Biochemist: What surface does this nanobody cover on its target, an antibiotic biosynthesis monooxygenase from Hyphomicrobiales?

Target sequence: MIVSLIATLMAHPETREELFRLLVDQVGPTRAEHGCIDYNLHIDASDPCVFVFYENWESQADLDAHMKMPHLEPLLSQIDRLLAKPIEMWRLQPAELAATG

Starting nanobody: EVQLVESGGGLVQPGGSLTLSCAASGFTFSDYVMAWYRQAPGKKRELVAYIFVNGFSQYMKSVKGRFTISRDNAKNSVYLQMNSLRAEDTAVYYCAADRVFSPPKYWGQGTLVTVSS

In silico complex, binder last:
Amino acid sequence: MIVSLIATLMAHPETREELFRLLVDQVGPTRAEHGCIDYNLHIDASDPCVFVFYENWESQADLDAHMKMPHLEPLLSQIDRLLAKPIEMWRLQPAELAATG
Amino acid sequence: EVQLVESGGGLVQPGGSLTLSCAASGFTFSDYVMAWYRQAPGKKRELVAYIFVNGFSQYMKSVKGRFTISRDNAKNSVYLQMNSLRAEDTAVYYCAADRVFSPPKYWGQGTLVTVSS
Repeated sequence: MIVSLIATLMAHPETREELFRLLVDQVGPTRAEHGCIDYNLHIDASDPCVFVFYENWESQADLDAHMKMPHLEPLLSQIDRLLAKPIEMWRLQPAELAATG
Repeated sequence: EVQLVESGGGLVQPGGSLTLSCAASGFTFSDYVMAWYRQAPGKKRELVAYIFVNGFSQYMKSVKGRFTISRDNAKNSVYLQMNSLRAEDTAVYYCAADRVFSPPKYWGQGTLVTVSS
């Protein structure tokens, strides 16, 4: 079963550039992981300190393995200092919609 | 059957310390992000701290420097060391667990912490 999620990271103004660089550095290695379908980094259009990943993984096991990858350590080891508030991660499921053309 | 059982709550004076414990069972503990939440009377339940599968942690602003979350994967347990306690820390504290975090899937029953003179 595909696992879909949004992860939101809010930097302090003074840590914004450092956080952004670390997040950008995650994209290539993460996209190369087994079971990574989408790993897309966004910046909020109104607040440059707010970053959002939209992610799709082929299975929960693939996401579990991702969370343990060494390439996340530079971000995770500093995440308390870099973020203005704890990371938010939301698990998504498709909304059931009426059939449309 | 998933169980999260908190312990260690009690009455403590301002400036005092307590250690909360949470014993987990029914899931592969090392795959889960663990958290402490708290709920003061009449307030919404709020996140206190996360601890990731690799042991790194995050804290809400009001507890940074005073509280420390830790985990022991060998004992399937998560802990919250609370120092320099203040009256505003009075709440029921809940252990919580999820693989994808927010909102947590699993919750304990809570342990009461009262900070009062």

Structural biologist: It covers a helical stretch including target M67, K68, L76, I79 and D80, a loop with P86 and I87, and the strand carrying M89. Every structure and binding effect here is computed, not measured. Numbering is sequential along each chain, with no antibody scheme.

Biochemist: Take the best design so far as the baseline for each nanobody mutant. What does N54->R do?

Structural biologist: N54, in CDR2, only grazes target M67 and L76. Arginine is expected to reduce affinity. No reliable pose emerges, but a positive charge near target K68 may be unwelcome.

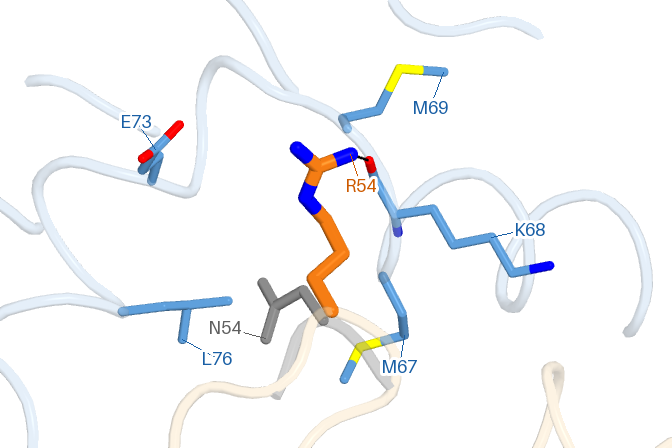
N54->R, with the old side chain gray, the new one orange, and target residues including M67, K68 and L76 blue. The close-ups each come from a single predicted structure, whose polar contacts are dashed; the text follows the consensus of the predictions, so the two can differ.

Biochemist: And Y59->L?

Structural biologist: Y59, also in CDR2, hydrogen-bonds through its backbone to target D80. The predicted loss is large, and the mutant's placement is uncertain. Leucine offers the same backbone, so that bond doesn't explain it.

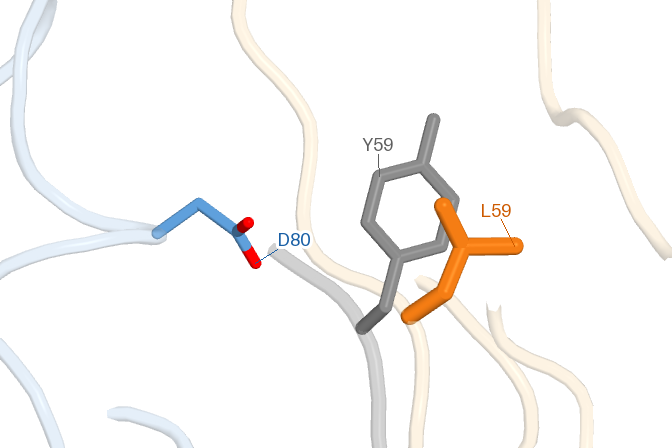
Y59->L beside target D80.

Biochemist: What about V53->N?

Structural biologist: V53 in CDR2 rests against target K68. This mutant is expected to be a much weaker binder. It has no dependable pose; perhaps a polar amide suits the lysine's hydrocarbon stem poorly.

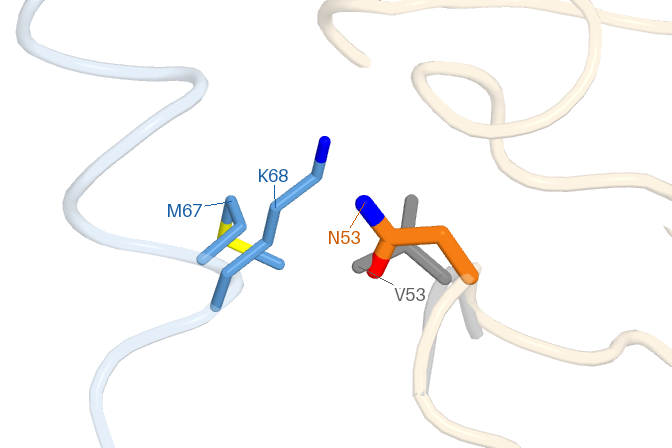
V53->N laid onto the earlier design's pose, with target M67 and K68.

Biochemist: How does Q58->M fare?

Structural biologist: Q58 in CDR2 lies against target I79 and P86 and hydrogen-bonds to the backbone of I87. Methionine is expected to reduce affinity sharply. The geometry is unresolved, but its side chain cannot replace that bond, a likely cause.

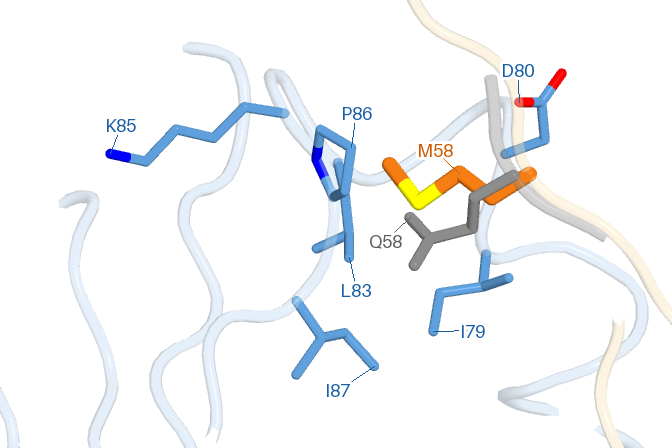
Q58->M among target I79, D80, P86 and I87.

Biochemist: And S102->M?

Structural biologist: S102 in CDR3 makes a backbone-to-backbone hydrogen bond with target M89. This is a predicted gain, and M102 joins the baseline. It keeps the bond and reaches target I87, probably burying more nonpolar surface. Binder F52 also gains contact with target M67, and binder Q58 with target D80.

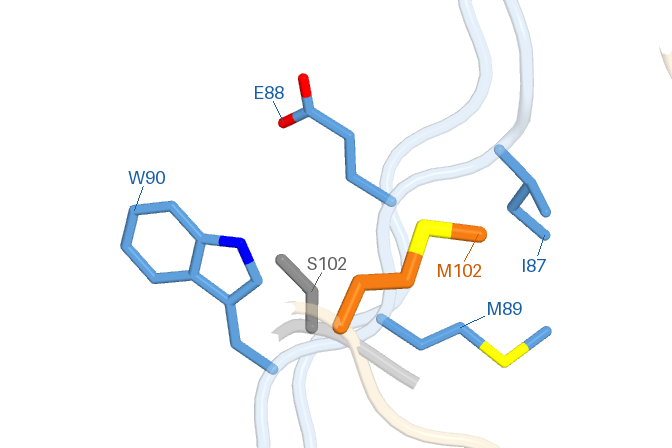
S102->M alongside target I87, E88, M89 and W90.

Biochemist: What happens with M102->G?

Structural biologist: M102 has that contact with target I87 and the bond to M89. Glycine brings a large predicted loss, with no clear pose. Removing the side chain probably sacrifices packing and loosens the bonded backbone.

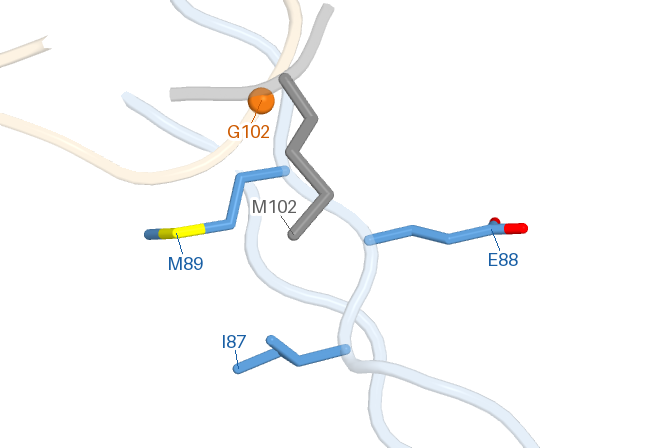
M102->G with target I87, E88 and M89.

Biochemist: And F52->V?

Structural biologist: F52 in CDR2 nestles among target M67, L76, I79 and I87. Valine is expected to reduce affinity greatly. The mutant cannot be placed reliably, but valine is presumably too short to span this hydrophobic patch.

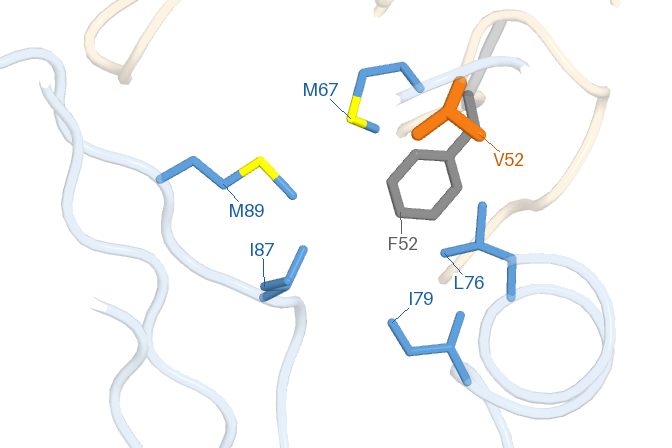
F52->V laid onto the earlier design's pose, with target M67, L76, I79 and I87.

Biochemist: What does D98->S do?

Structural biologist: D98 in CDR3 has no persistent contact with the target. The mutant is expected to be a weaker binder. Serine has none either, but other contacts shift. Binder N54 gains a hydrogen bond to target M67, and binder V100 engages target Q60 and D64. Binder D31 leaves the like-charged target D64, while binder F52 and V53 lose target I79 and M67, respectively. D98 may help shape the loops, though these mixed changes give no clear explanation.

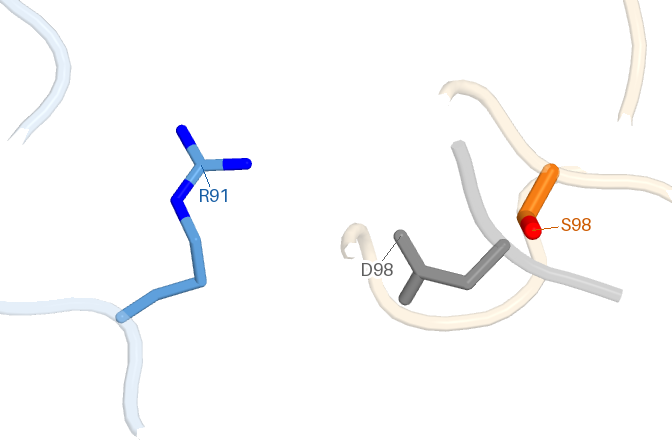
D98->S with target R91.

Biochemist: And Y59->P?

Structural biologist: Y59 has its backbone bond to target D80. A large loss is predicted, and the pose is uncertain. Proline lacks an amide hydrogen and constrains the backbone, which could disrupt that bond, though the leucine result suggests tyrosine itself matters too.

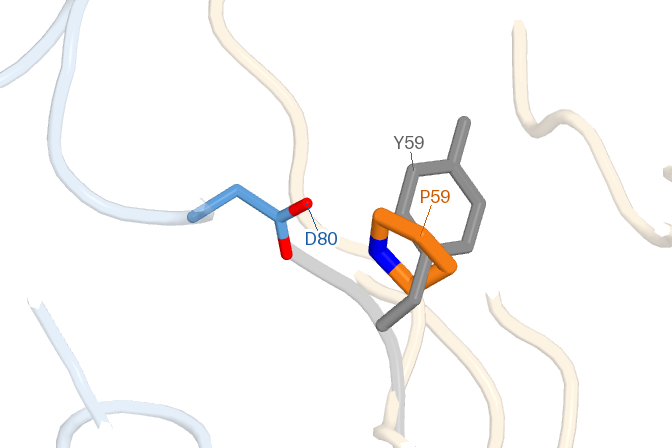
Y59->P laid onto the earlier design's pose, with target D80.

Biochemist: How about V53->Y?

Structural biologist: V53 now touches target M67 as well as K68. Tyrosine is expected to reduce affinity markedly, leaving no trustworthy pose. Taken with asparagine, this suggests a preference for a small nonpolar side chain.

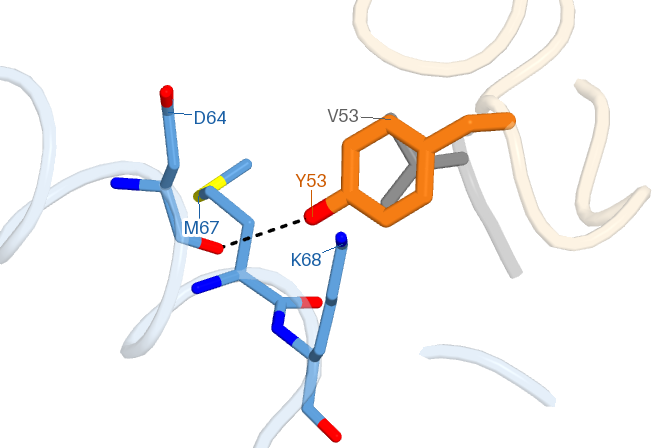
V53->Y near target D64, M67 and K68.

Biochemist: And N54->I?

Structural biologist: N54 still just brushes target M67 and L76. Isoleucine is expected to enhance affinity, and it joins M102 in the baseline. It settles against target K68 and L76, probably supplying nonpolar contact that asparagine lacks, without arginine's charge.

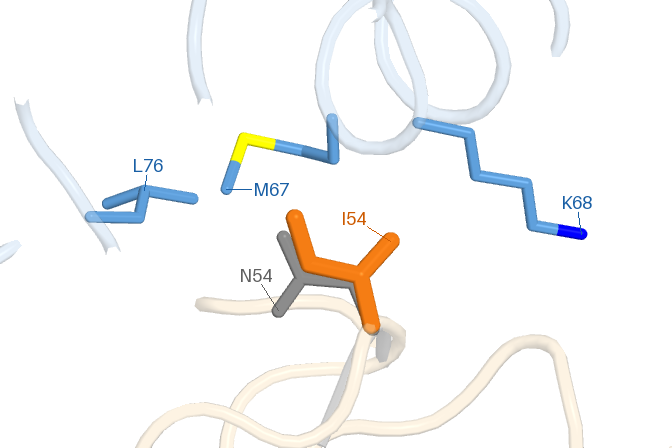
N54->I with target M67, K68 and L76.

Biochemist: What about F52->Y?

Structural biologist: F52 contacts target M67, L76, I79 and I87. The predicted loss is large. Tyrosine retains only I87. Binder Q58 also loses its bond to target I87, and binder R99 and F101 lose packing against target D64 and L5, respectively. The hydroxyl probably fits the hydrophobic patch poorly and displaces the nanobody.

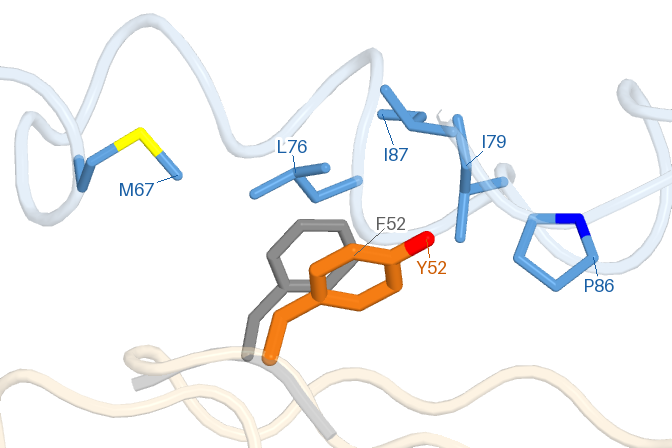
F52->Y among target M67, L76, I79 and I87.

Biochemist: And Y50->L?

Structural biologist: Y50 in CDR2, initially against target P86, only skims target I87 in this baseline. The mutant is expected to be a stronger binder, so L50 is carried forward with I54 and M102. Leucine makes just a glancing contact with target P86. The contacts don't explain the gain, though a smaller residue might let its neighbours settle.

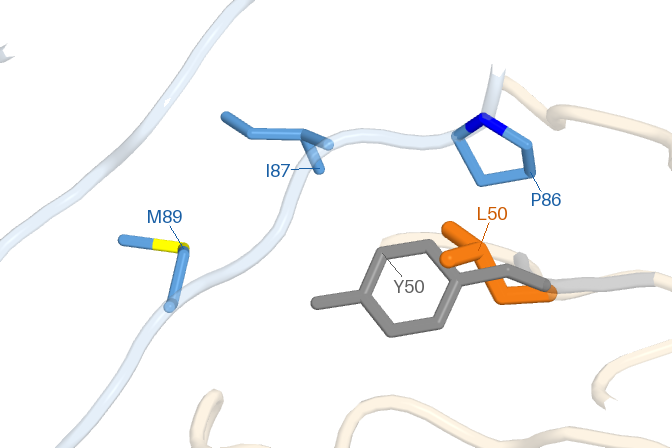
Y50->L near target P86, I87 and M89.

Biochemist: What does Q58->M do on this baseline?

Structural biologist: Q58 lies against target I79, D80 and P86, still bonded to the I87 backbone. Again there is a large predicted loss. Methionine touches all of those and target L83, but lacks the hydrogen bond. Extra packing apparently cannot compensate.

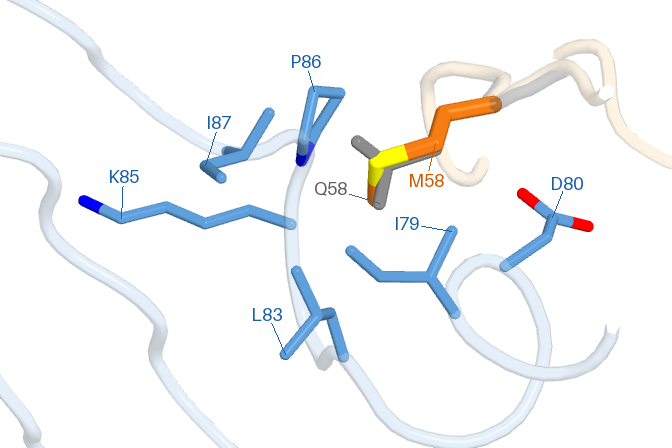
Q58->M with target I79, D80, L83, P86 and I87.

Biochemist: And S30->E?

Structural biologist: S30 in CDR1 has marginal contact with target K68. Predicted affinity is essentially unchanged, so the baseline keeps serine. Glutamate also only grazes that lysine, perhaps too loosely for the opposite charges to help.

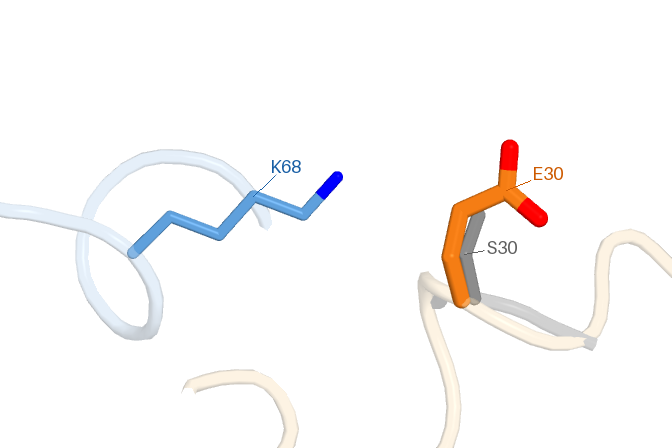
S30->E beside target K68.

Biochemist: How does F56->I fare?

Structural biologist: F56 in CDR2 covers target E73, L76 and S77. This substitution is expected to reduce affinity substantially. Isoleucine keeps only L76, and binder F52 loses target I79, although binder V100 gains target L63. The broad ring probably covers this helical surface better than a branched chain can.

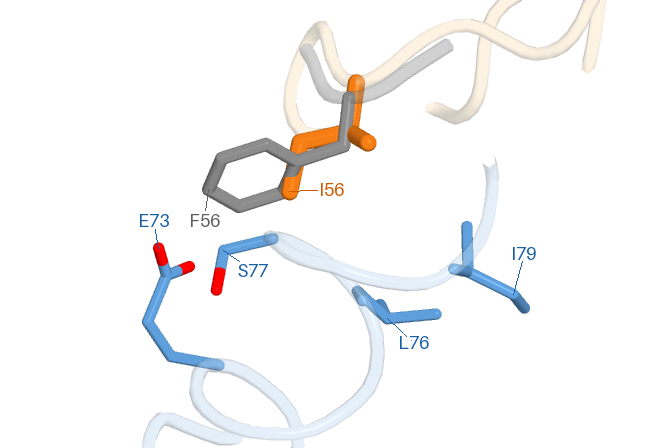
F56->I with target E73, L76, S77 and I79.

Biochemist: And S57->Q?

Structural biologist: S57 in CDR2 lightly brushes target I79 and D80. The mutant is expected to be a far weaker binder. Glutamine makes the same faint contacts, so they offer no explanation.

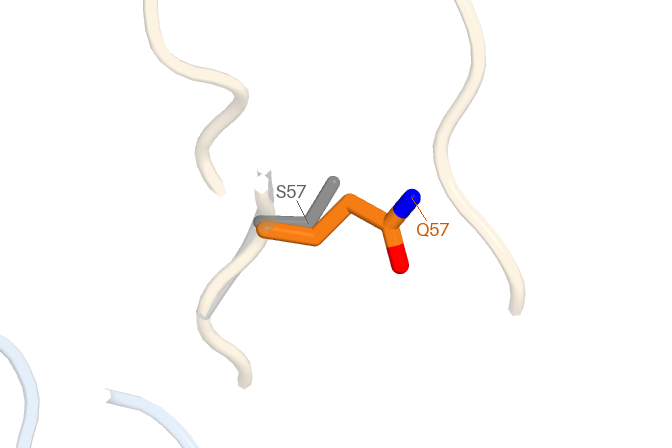
S57->Q, with no target residue close enough to be drawn.

Biochemist: What about Y59->N?

Structural biologist: Y59 still bonds through its backbone to target D80. Asparagine gives a predicted loss, although the bond survives. Together with leucine and proline, this suggests the ring may support the nanobody's local structure.

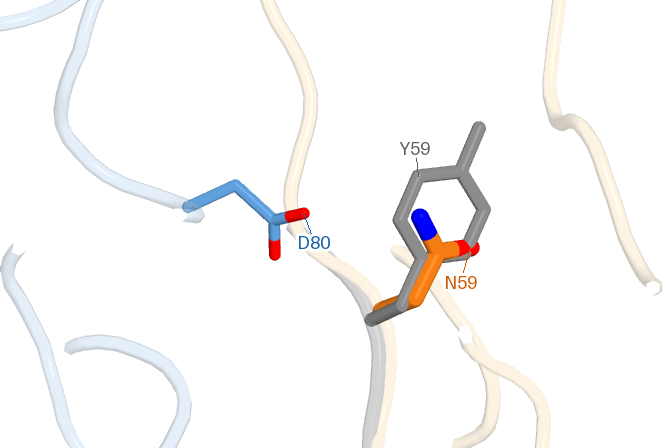
Y59->N beside target D80.

Biochemist: And Q58->V?

Structural biologist: Q58 contacts target I79, D80 and P86 and bonds to the I87 backbone. Valine is expected to reduce affinity severely. No convincing pose emerges, but like methionine, it has no side-chain amide to make that bond.

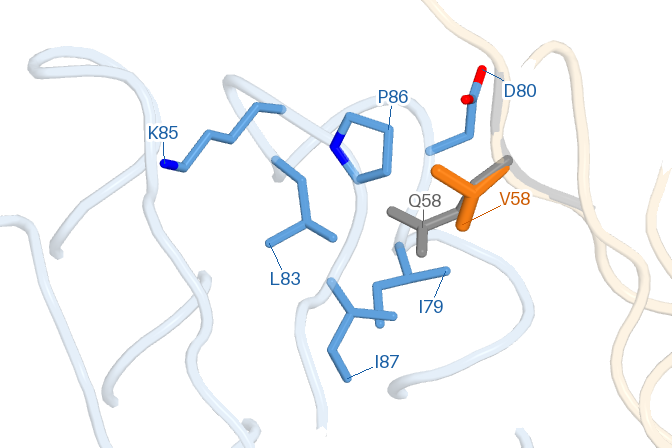
Q58->V among target I79, D80, P86 and I87.

Biochemist: Which design comes out best overall?

Structural biologist: The one carrying Y50->L, N54->I and S102->M. It is expected to be a much stronger binder than the starting nanobody, with moderate confidence in the modelled interface.

Its sequence: EVQLVESGGGLVQPGGSLTLSCAASGFTFSDYVMAWYRQAPGKKRELVALIFVIGFSQYMKSVKGRFTISRDNAKNSVYLQMNSLRAEDTAVYYCAADRVFMPPKYWGQGTLVTVSS

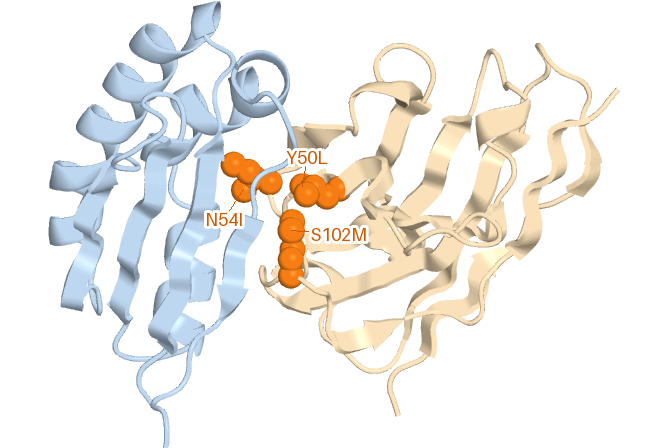
The whole final complex, with the target pale blue, the binder pale orange, and side chains that differ from the start as orange spheres.

Biochemist: So what does this target want from a binder?

Structural biologist: The predictions favor well-fitted nonpolar side chains around hydrogen bonds to the target's backbone. In the binder's CDR2, that means phenylalanine at 52 and 56, small nonpolar valine at 53, isoleucine at 54, and glutamine at 58 to bond with target I87. Binder L50, S57, Y59 and D98 are also preferred, for less evident reasons. In CDR3, methionine is favored at 102, where the backbone pairs with target M89, although its contact with target I87 is not evident in the final model.

Other modelled contacts are untested by substitution. Binder L47 meets target P86, binder V100 meets target M67 and M89, and binder F101 lies against target L5, L63, W90 and R91. Binder D31, K64 and R99 form salt bridges with target K68, D80 and D64, respectively.

On the binder, the predictions argue against shrinking either CDR2 phenylalanine, adding a hydroxyl at 52, putting a polar or bulky residue at 53, or using arginine at 54 or glycine at 102. They also disfavor trading the hydrogen bond at 58 for more hydrophobic contact.